Editing a nanobody against a phage tail fiber

The target is a phage tail fiber protein from Enterobacteriaceae, or possibly one domain of it. The binding site is mostly helical, with some neighboring loops, and the binder is a nanobody of 118 residues.

Target sequence: MMHLKNIVAGNPKTPDQYQLTKKFGVVWLYDEDGKNWYEEQKNFAADTLKVAYDKSNIIVAINKDASKINPEGRSVVELPDITANRRADVSGRWMYYGEREQIIRRFIHRKNCASK

Starting nanobody: QVQLQESGGGLVQAGGSLRLSCAASGTIIKDYAMGWYRQAPGKERELVAGIMSKGGKFYADSVKSRFTISRDNAKNTVYLQMNSLKPEDTAVYYCAAWNSSTSYDYYWGQGTQVTVSS

Structure prediction before any mutation:
């Protein structure tokens, strides 16, 4: 199972990467362990869900094709393509719960506005 | 010596699909970064999608959800599948190749017209 955490933009690290930035405008993206997003794309299985979540663990993208996800400022995790995972969407109502490696529905506590 | 030939352009209704092909000759493209650029009248040529020699893909944000780049090294060809086309996708589309091992050789195709009517 692939899991790239806290992906951020960084500088190109090789001459080839420098040239790809200059020629194609590639923005290089690295997870917190320094893994290159573009190199890691091939390591995702074709038949899994790739789920991007933000720093509040809110799901912001779901796709079977990792190259279609915008990973910057986010984390991307690979999950089985099963009904329990397919029910999620990007409405803001779904979260990644890392302790159990699960997608969960967000419960929103409605604040009473009687005083402030 | 390296030649790139685009095909698959044409006129299509908004919401339609096209598949562009870029056939290469004079070299084997497996070691090349390949890309698609487009240029609308009066505008600068812009990157649409690219595929690195090692398989990493990247897209302009405006097309990422709708376009898919792929390569077939056995056919020495790179493809751009364009779905959910919009009038603003109207442009001449150019294939480009860059040999990452030499970093000096750039090649451009002659372009293929894509016209999306509303």
């Amino acid at each position: 199972m692939m899991h790239l955490k806290n992906i951020v933009a960084g500088n190109p690290k090789t001459p080839d990467q420098y040239q790809l930035t200059k020629k194609f405008g590639v923005v290089w993206l690295y997870d917190e362990d320094g893994k290159n997003w573009y190199e890691e794309q091939k390591n995702f299985a074709a038949d899994t869900l790739k789920v991007a979540y933000d720093k509040s663990n809110i799901i912001v993208a779901i796709n079977k094709d990792a190259s279609k996800i915008n990973p910057e400022g986010r984390s991307v995790v690979e999950l089985p393509d099963i009904t329990a995972n397919r029910r999620a969407d990007v409405s803001g109502r779904w979260m990644y719960y890392g302790e159990r490696e699960q997608i969960i529905r967000r419960f929103i506590h409605r604040k009473n506005c009687a005083s402030k | 010596q390296v030649q790139l030939q685009e095909s698959g352009g044409g006129l299509v209704q908004a919401g339609g699909s096209l598949r562009l092909s870029c056939a290469a000759s004079g070299t084997i493209i497996k070691d090349y970064a390949m890309g698609w650029y487009r240029q609308a009248p009066g505008k600068e040529r812009e990157l649409v999608a690219g595929i690195m020699s090692k398989g990493g893909k990247f897209y302009a944000d405006s097309v990422k959800s709708r376009f898919t780049i792929s390569r077939d090294n056995a056919k020495n060809t790179v493809y751009l599948q364009m779905n959910s086309l919009k009038p603003e996708d109207t442009a001449v589309y150019y294939c480009a190749a860059w040999n990452s091992s030499t970093s000096y050789d750039y090649y451009w195709g002659q372009g293929t017209q894509v016209t999306v009517s509303s």

Residues are numbered sequentially along each chain, with no antibody scheme. All structures and binding effects here are computed, so however plausible they seem, they are predictions and not measurements.

The target offers a hydrophobic patch made of Leu20, Phe24, Val26, Trp28 and Tyr38. Polar residues border it: Asp16, Gln19 and Lys23 in one stretch, and Gln41, Lys42, Ser67 and Lys68 elsewhere. The nanobody meets this surface with its three CDR loops and part of its framework. Each design below is made from the working design, the best so far, and compared with it.

Design 1. The edits are G35Y in CDR1 and S100G in CDR3. The binder's Gly35 only grazes the target's Phe24, and its Ser100 grazes Asp16. This variant is predicted to bind much more weakly than the starting nanobody, and both edits are dropped. The model cannot place it on the target with confidence. A tyrosine may be too bulky for a space that held glycine, but the two effects cannot be separated.

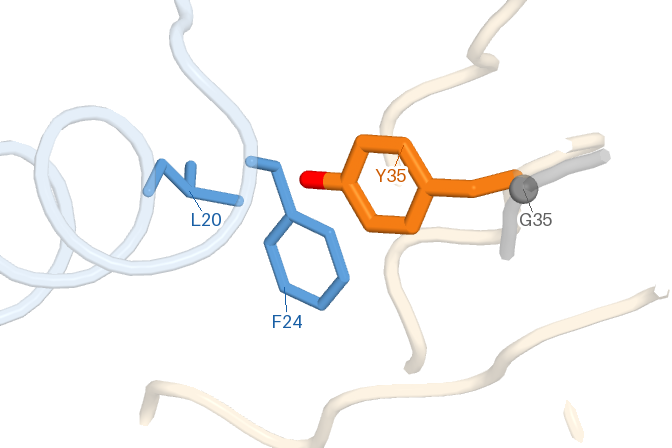
G35Y near the target's Leu20 and Phe24, with the old side chain in gray, the new one in orange and target residues in blue. The close-ups each come from a single predicted structure, whose polar contacts are dashed; the text goes by what most predictions agree on, which may be fewer bonds.

Design 2. A33T changes a CDR1 alanine that rests against the target's Phe24. As modelled, this probably leaves the binder holding the target far more tightly, and it becomes the working design. Thr33 reaches Leu20 as well as Phe24, while the binder's Tyr106 gains contact with Phe24 and a hydrogen bond to the backbone of Lys23. The slightly larger side chain seems to fill spare room over the hydrophobic patch.

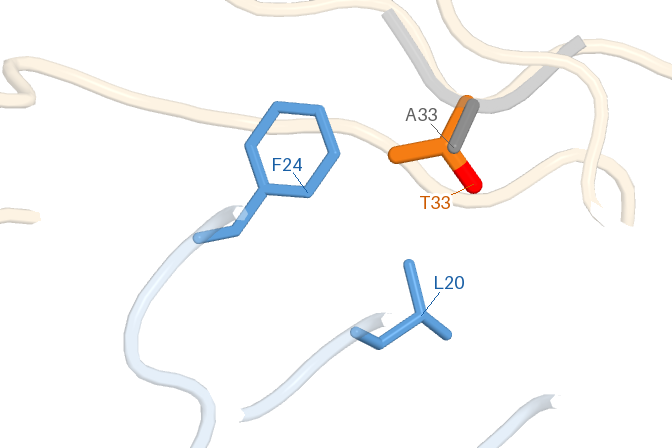
A33T with the target's Leu20 and Phe24.

Design 3. K57P replaces a CDR2 lysine that lies against the target's Ser67 and hydrogen-bonds through its backbone to Gln41. The edit is predicted to strongly disfavor binding and is set aside. No reliable binding arrangement emerges. Proline gives up the long lysine side chain and also restricts the backbone, and either change could unsettle this stretch of the loop.

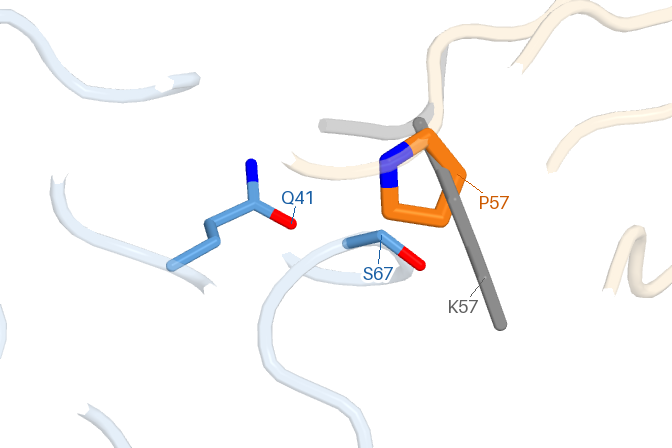
K57P with the target's Gln41 and Ser67.

Design 4. Y59T edits the CDR2 tyrosine that packs against the target's Ser67 and Lys68. This form is expected to perform far worse than the working design, so Tyr59 stays. Thr59 makes no lasting contact, and the backbone hydrogen bond from the binder's Phe67 to Lys68 disappears too. Threonine is probably too short to reach, and the tyrosine may help seat the nearby framework.

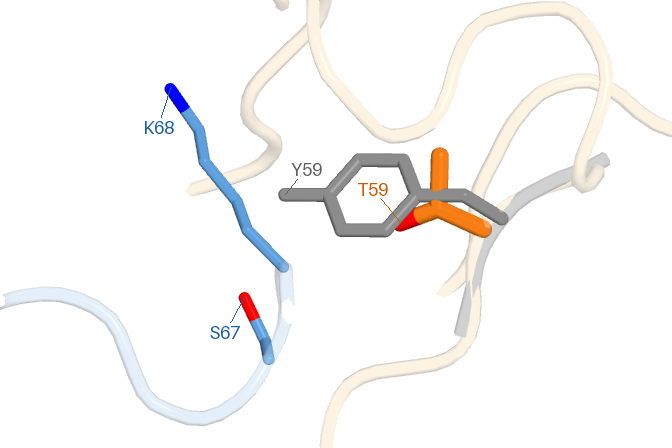
Y59T with the target's Ser67 and Lys68.

Design 5. F58S changes the CDR2 phenylalanine that sits on the target's Phe24 and Val26. The modelled interface is plausibly much less stable, and the edit is discarded. The binder's position becomes uncertain. A small polar serine would leave uncovered the hydrophobic surface that the ring buried.

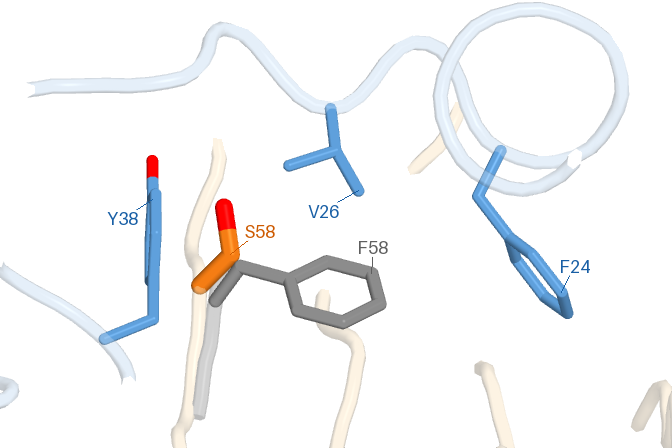
F58S with the target's Phe24, Val26 and Tyr38.

Design 6. K54T and Y59F come together in CDR2. The binder's Lys54 brushes the target's Lys42, while Tyr59 contacts Ser67 and Lys68. The result is predicted to be a poorer binder than the working design, and neither edit is kept. Thr54 still only brushes Lys42, and Phe59 keeps Ser67 but loses Lys68. The tyrosine hydroxyl may help maintain that contact, although K54T could share responsibility for the decline.

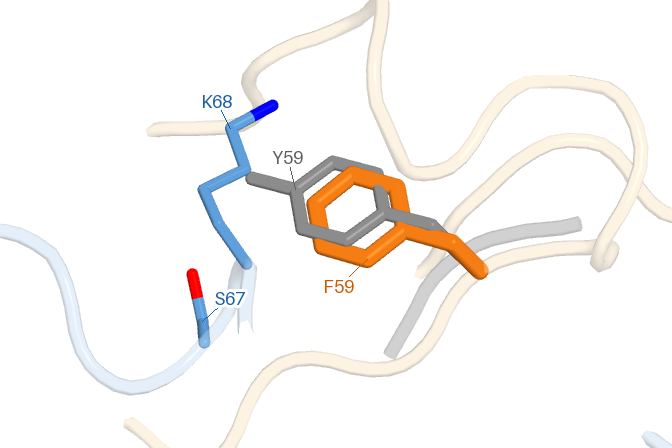
Y59F with the target's Ser67 and Lys68.

Design 7. S100N edits a CDR3 serine that, in the working design, both touches and hydrogen-bonds to the target's Asp16. The variant is predicted to show weaker binding, so the serine remains. Asn100 still touches Asp16, but the hydrogen bond is gone. Asparagine can donate such bonds, yet here it appears to give one up without reaching any new surface in return.

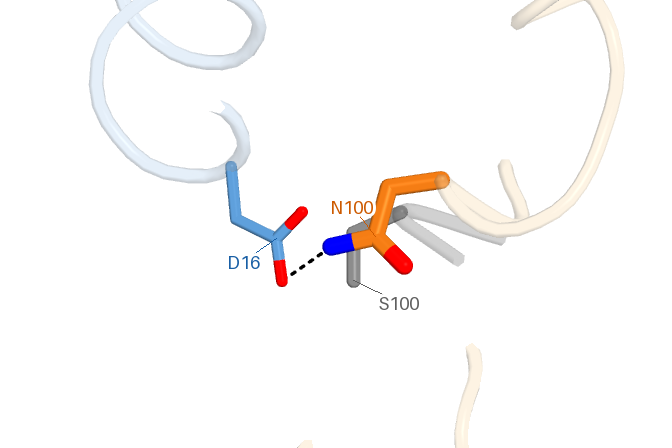
S100N with the target's Asp16.

Design 8. Y59E in CDR2 is paired with Y106N in CDR3. The binder's Tyr59 lies on the target's Ser67 and Lys68, and Tyr106 lies on Lys23 and Phe24, with a hydrogen bond to the Lys23 backbone. The pair is expected to leave binding far looser and is not carried forward. No trustworthy model of the complex results. Glutamate might seem a natural partner for Lys68, but any attraction apparently fails to offset replacing two large rings with smaller polar groups.

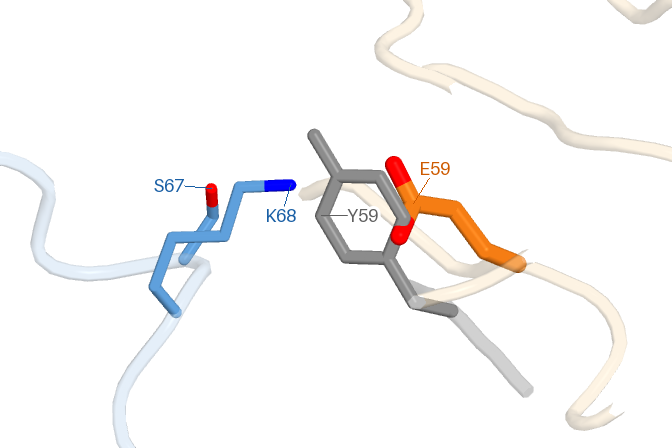
Y59E with the target's Ser67 and Lys68.

Design 9. F58Y adds a hydroxyl to the binder ring that covers the target's Phe24 and Val26. The edit is predicted to weigh heavily against binding, and Phe58 is retained. Tyr58 keeps both contacts and adds Tyr38, and the binder's Trp98 picks up Asp16, so the contacts do not explain the result. One possibility is that burying a hydroxyl in this hydrophobic patch costs more than the extra packing returns.

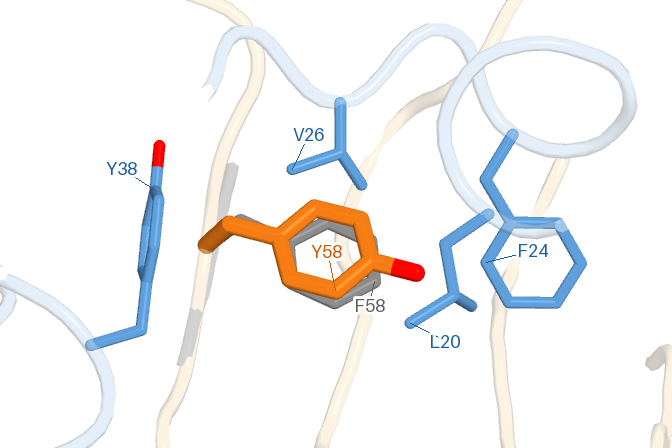
F58Y with the target's Leu20, Phe24, Val26 and Tyr38.

Design 10. F58R and Y59G replace adjacent CDR2 rings, the first resting on the target's Phe24 and Val26, the second on Ser67 and Lys68. This form is computed to perform far worse than the working design and is abandoned. It finds no well-defined place on the target. Arginine brings charge to a nonpolar surface and glycine removes a side chain altogether, so either edit could be enough.

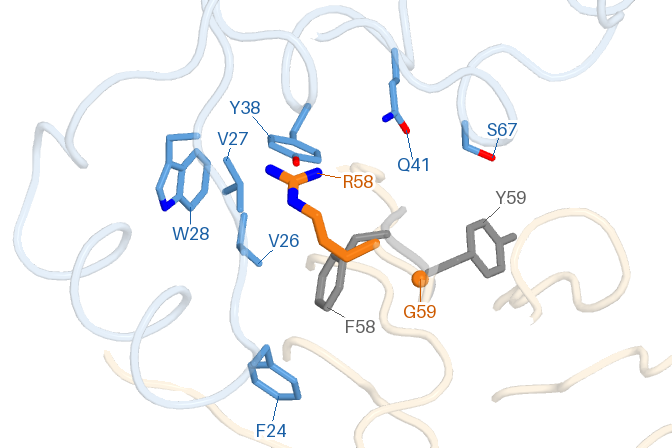
F58R and Y59G laid onto the earlier design's pose, with target residues including Phe24, Val26, Tyr38 and Ser67.

Design 11. T33I changes the CDR1 threonine that contacts the target's Leu20 and Phe24. The predicted interface is far less stable, and Thr33 stays. Ile33 keeps Leu20 but loses Phe24, and the binder's Tyr106 loses its hydrogen bond to the Lys23 backbone. Taken with Design 2, this suggests a narrow size window, in which alanine underfills the space and isoleucine crowds it despite being more hydrophobic.

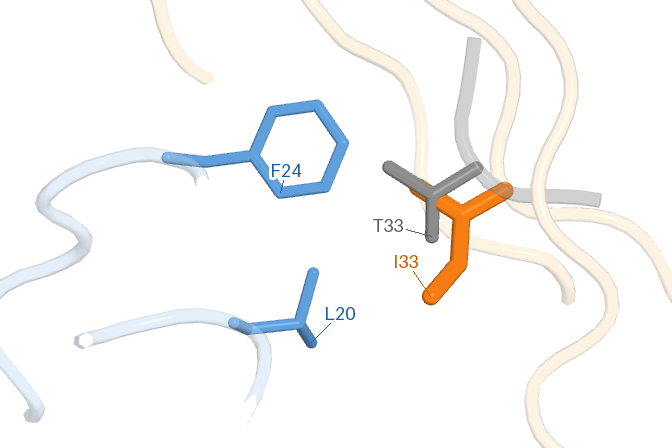
T33I with the target's Leu20 and Phe24.

Design 12. F58R now appears alone, replacing the binder's ring on the target's Phe24 and Val26. This is expected to be a much poorer binder than the working design, and the edit is dropped. Again the docking is unresolved, so arginine suffices for that effect without Y59G. Serine, tyrosine and arginine all add polarity here, which suggests that the spot prefers a wholly nonpolar side chain.

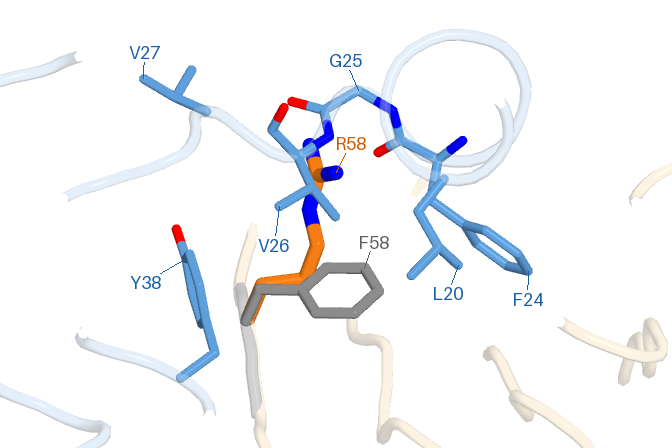
F58R laid onto the earlier design's pose, with target residues including Leu20, Phe24, Val26 and Tyr38.

Design 13. K54G in CDR2 accompanies S100Y in CDR3. The binder's Lys54 makes only glancing contact with the target's Lys42, and Ser100 hydrogen-bonds to Asp16. This variant is predicted to bind more strongly, and it becomes the working design. Gly54 remains marginal, while Tyr100 gives up the hydrogen bond and spreads across Pro15, Asp16 and Gln19. That broader packing may repay the lost bond in a way asparagine did not. Removing a positive charge near Lys42 could also help, so neither edit gets sole credit.

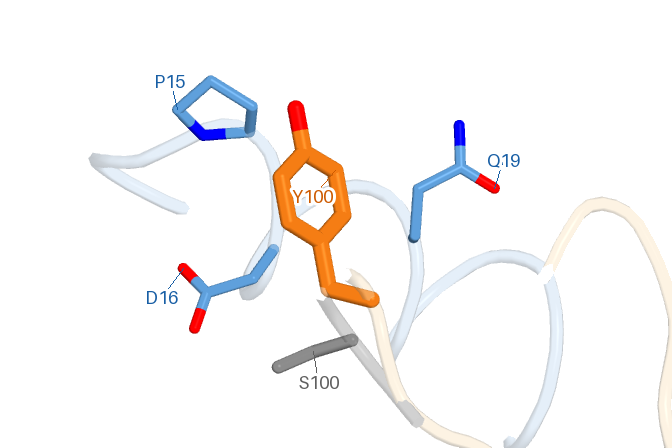
S100Y with the target's Pro15, Asp16 and Gln19.

Design 14. K57S returns to the CDR2 lysine that touches the target's Ser67 and makes a backbone hydrogen bond to Gln41. As computed, the binder probably now holds the target much less tightly, and Lys57 is kept. The model settles on no dependable arrangement. Serine leaves the backbone free to make that bond, yet fares badly as proline did, so the lysine's reach or charge seems to matter.

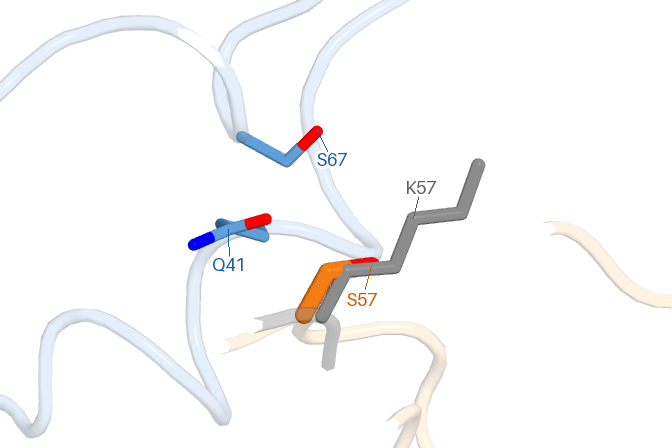
K57S with the target's Gln41 and Ser67.

Design 15. G56A and Y59D both fall in CDR2, where Gly56 skims the target's Tyr38 and Gln41, and Tyr59 packs against Ser67 and Lys68. Together they are predicted to strongly disfavor binding, and neither is adopted. The binder's placement is again in doubt. Losing the tyrosine fits the earlier declines at position 59, but alanine might also crowd the target or strain a turn that needs glycine.

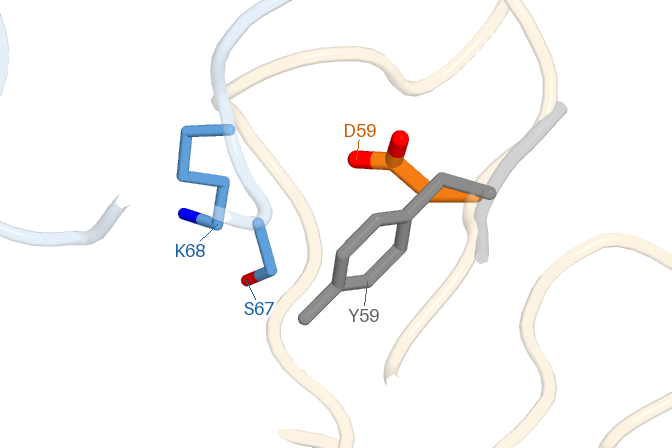
Y59D laid onto the earlier design's pose, with the target's Ser67 and Lys68.

Design 16. W98Y and Y104N both lie in CDR3. The binder's Trp98 covers the target's Gln19, Leu20, Lys23 and Phe24, and Tyr104 hydrogen-bonds through its backbone to Lys23. This form is expected to perform better than the working design and takes its place. Tyr98 keeps Gln19, Lys23 and Phe24 but not Leu20, and Asn104 has no consistent contact. These losses do not account for the gain. Smaller side chains might let the loop sit more comfortably, but neither edit is tested alone.

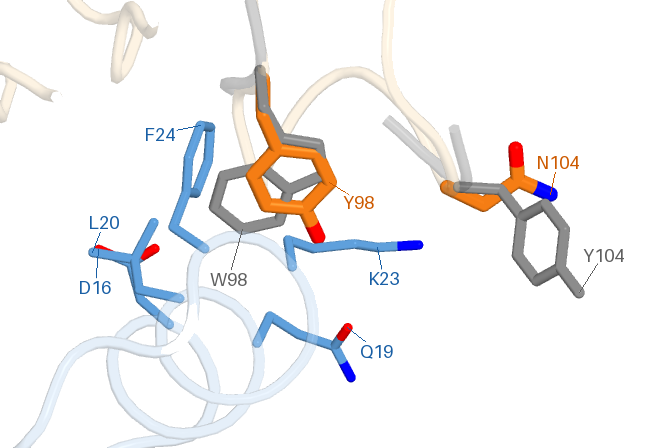
W98Y and Y104N with the target's Asp16, Gln19, Leu20, Lys23 and Phe24.

Design 17. Y106M edits the CDR3 tyrosine that now rests on the target's Lys23 and hydrogen-bonds to its backbone. The modelled interface is plausibly more stable, and the edit is kept. Met106 loses the hydrogen bond but packs against both Lys23 and Phe24. A flexible nonpolar chain may fit well between the lysine's hydrocarbon stem and the phenyl ring, making the bond dispensable.

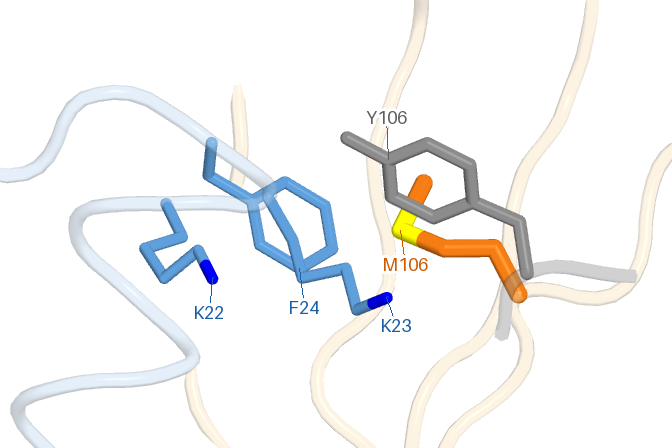
Y106M with the target's Lys22, Lys23 and Phe24.

The best design overall is Design 17, which carries A33T, K54G, W98Y, S100Y, Y104N and Y106M. It is predicted to bind far better than the starting nanobody, with a confidently modelled interface. In this final model, Tyr98 does touch the target's Leu20, and Asn104 makes a backbone hydrogen bond to Lys23, so those details vary between models.

Final nanobody: QVQLQESGGGLVQAGGSLRLSCAASGTIIKDYTMGWYRQAPGKERELVAGIMSGGGKFYADSVKSRFTISRDNAKNTVYLQMNSLKPEDTAVYYCAAYNYSTSNDMYWGQGTQVTVSS

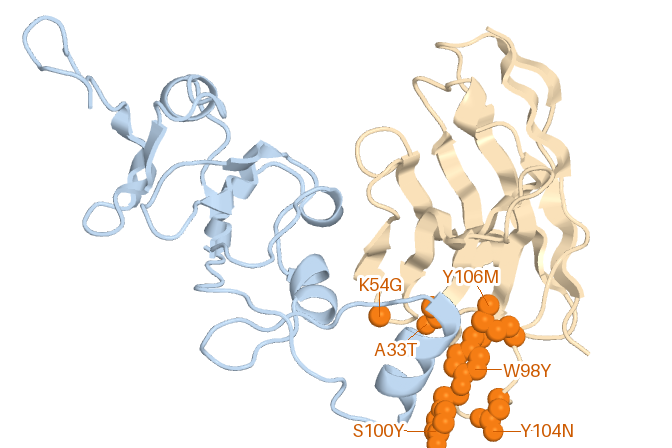
The whole final complex, with the target in pale blue, the binder in pale orange and side chains that differ from the start as orange spheres.

The predictions favor a binder that fits closely around the target's Phe24 and its hydrophobic neighbors. That means a compact threonine at binder position 33, phenylalanine at 58 and flexible, nonpolar methionine at 106. The binder's Tyr37, Leu47 and Met52 also cover this patch, though they are never varied.

Toward the target's Gln41, Ser67 and Lys68, the predictions favor keeping the binder's Lys57 and Tyr59, alongside unedited framework hydrogen bonds from Lys64, Phe67 and Thr68. Along the helix from Pro15 to Phe24, they favor tyrosines at binder positions 98 and 100, with the caution that these arrive together with Asn104 and Gly54, respectively.

The edits to avoid, by these predictions, are added polarity or charge at 58, isoleucine's extra bulk at 33, short side chains at 57 or 59, and asparagine at 100. Enlarging Gly35 or Gly56 is suspect, though each is tried only alongside another edit. On this target, a well-fitted side chain can apparently outweigh a hydrogen bond, while extra contacts alone do not assure better predicted binding.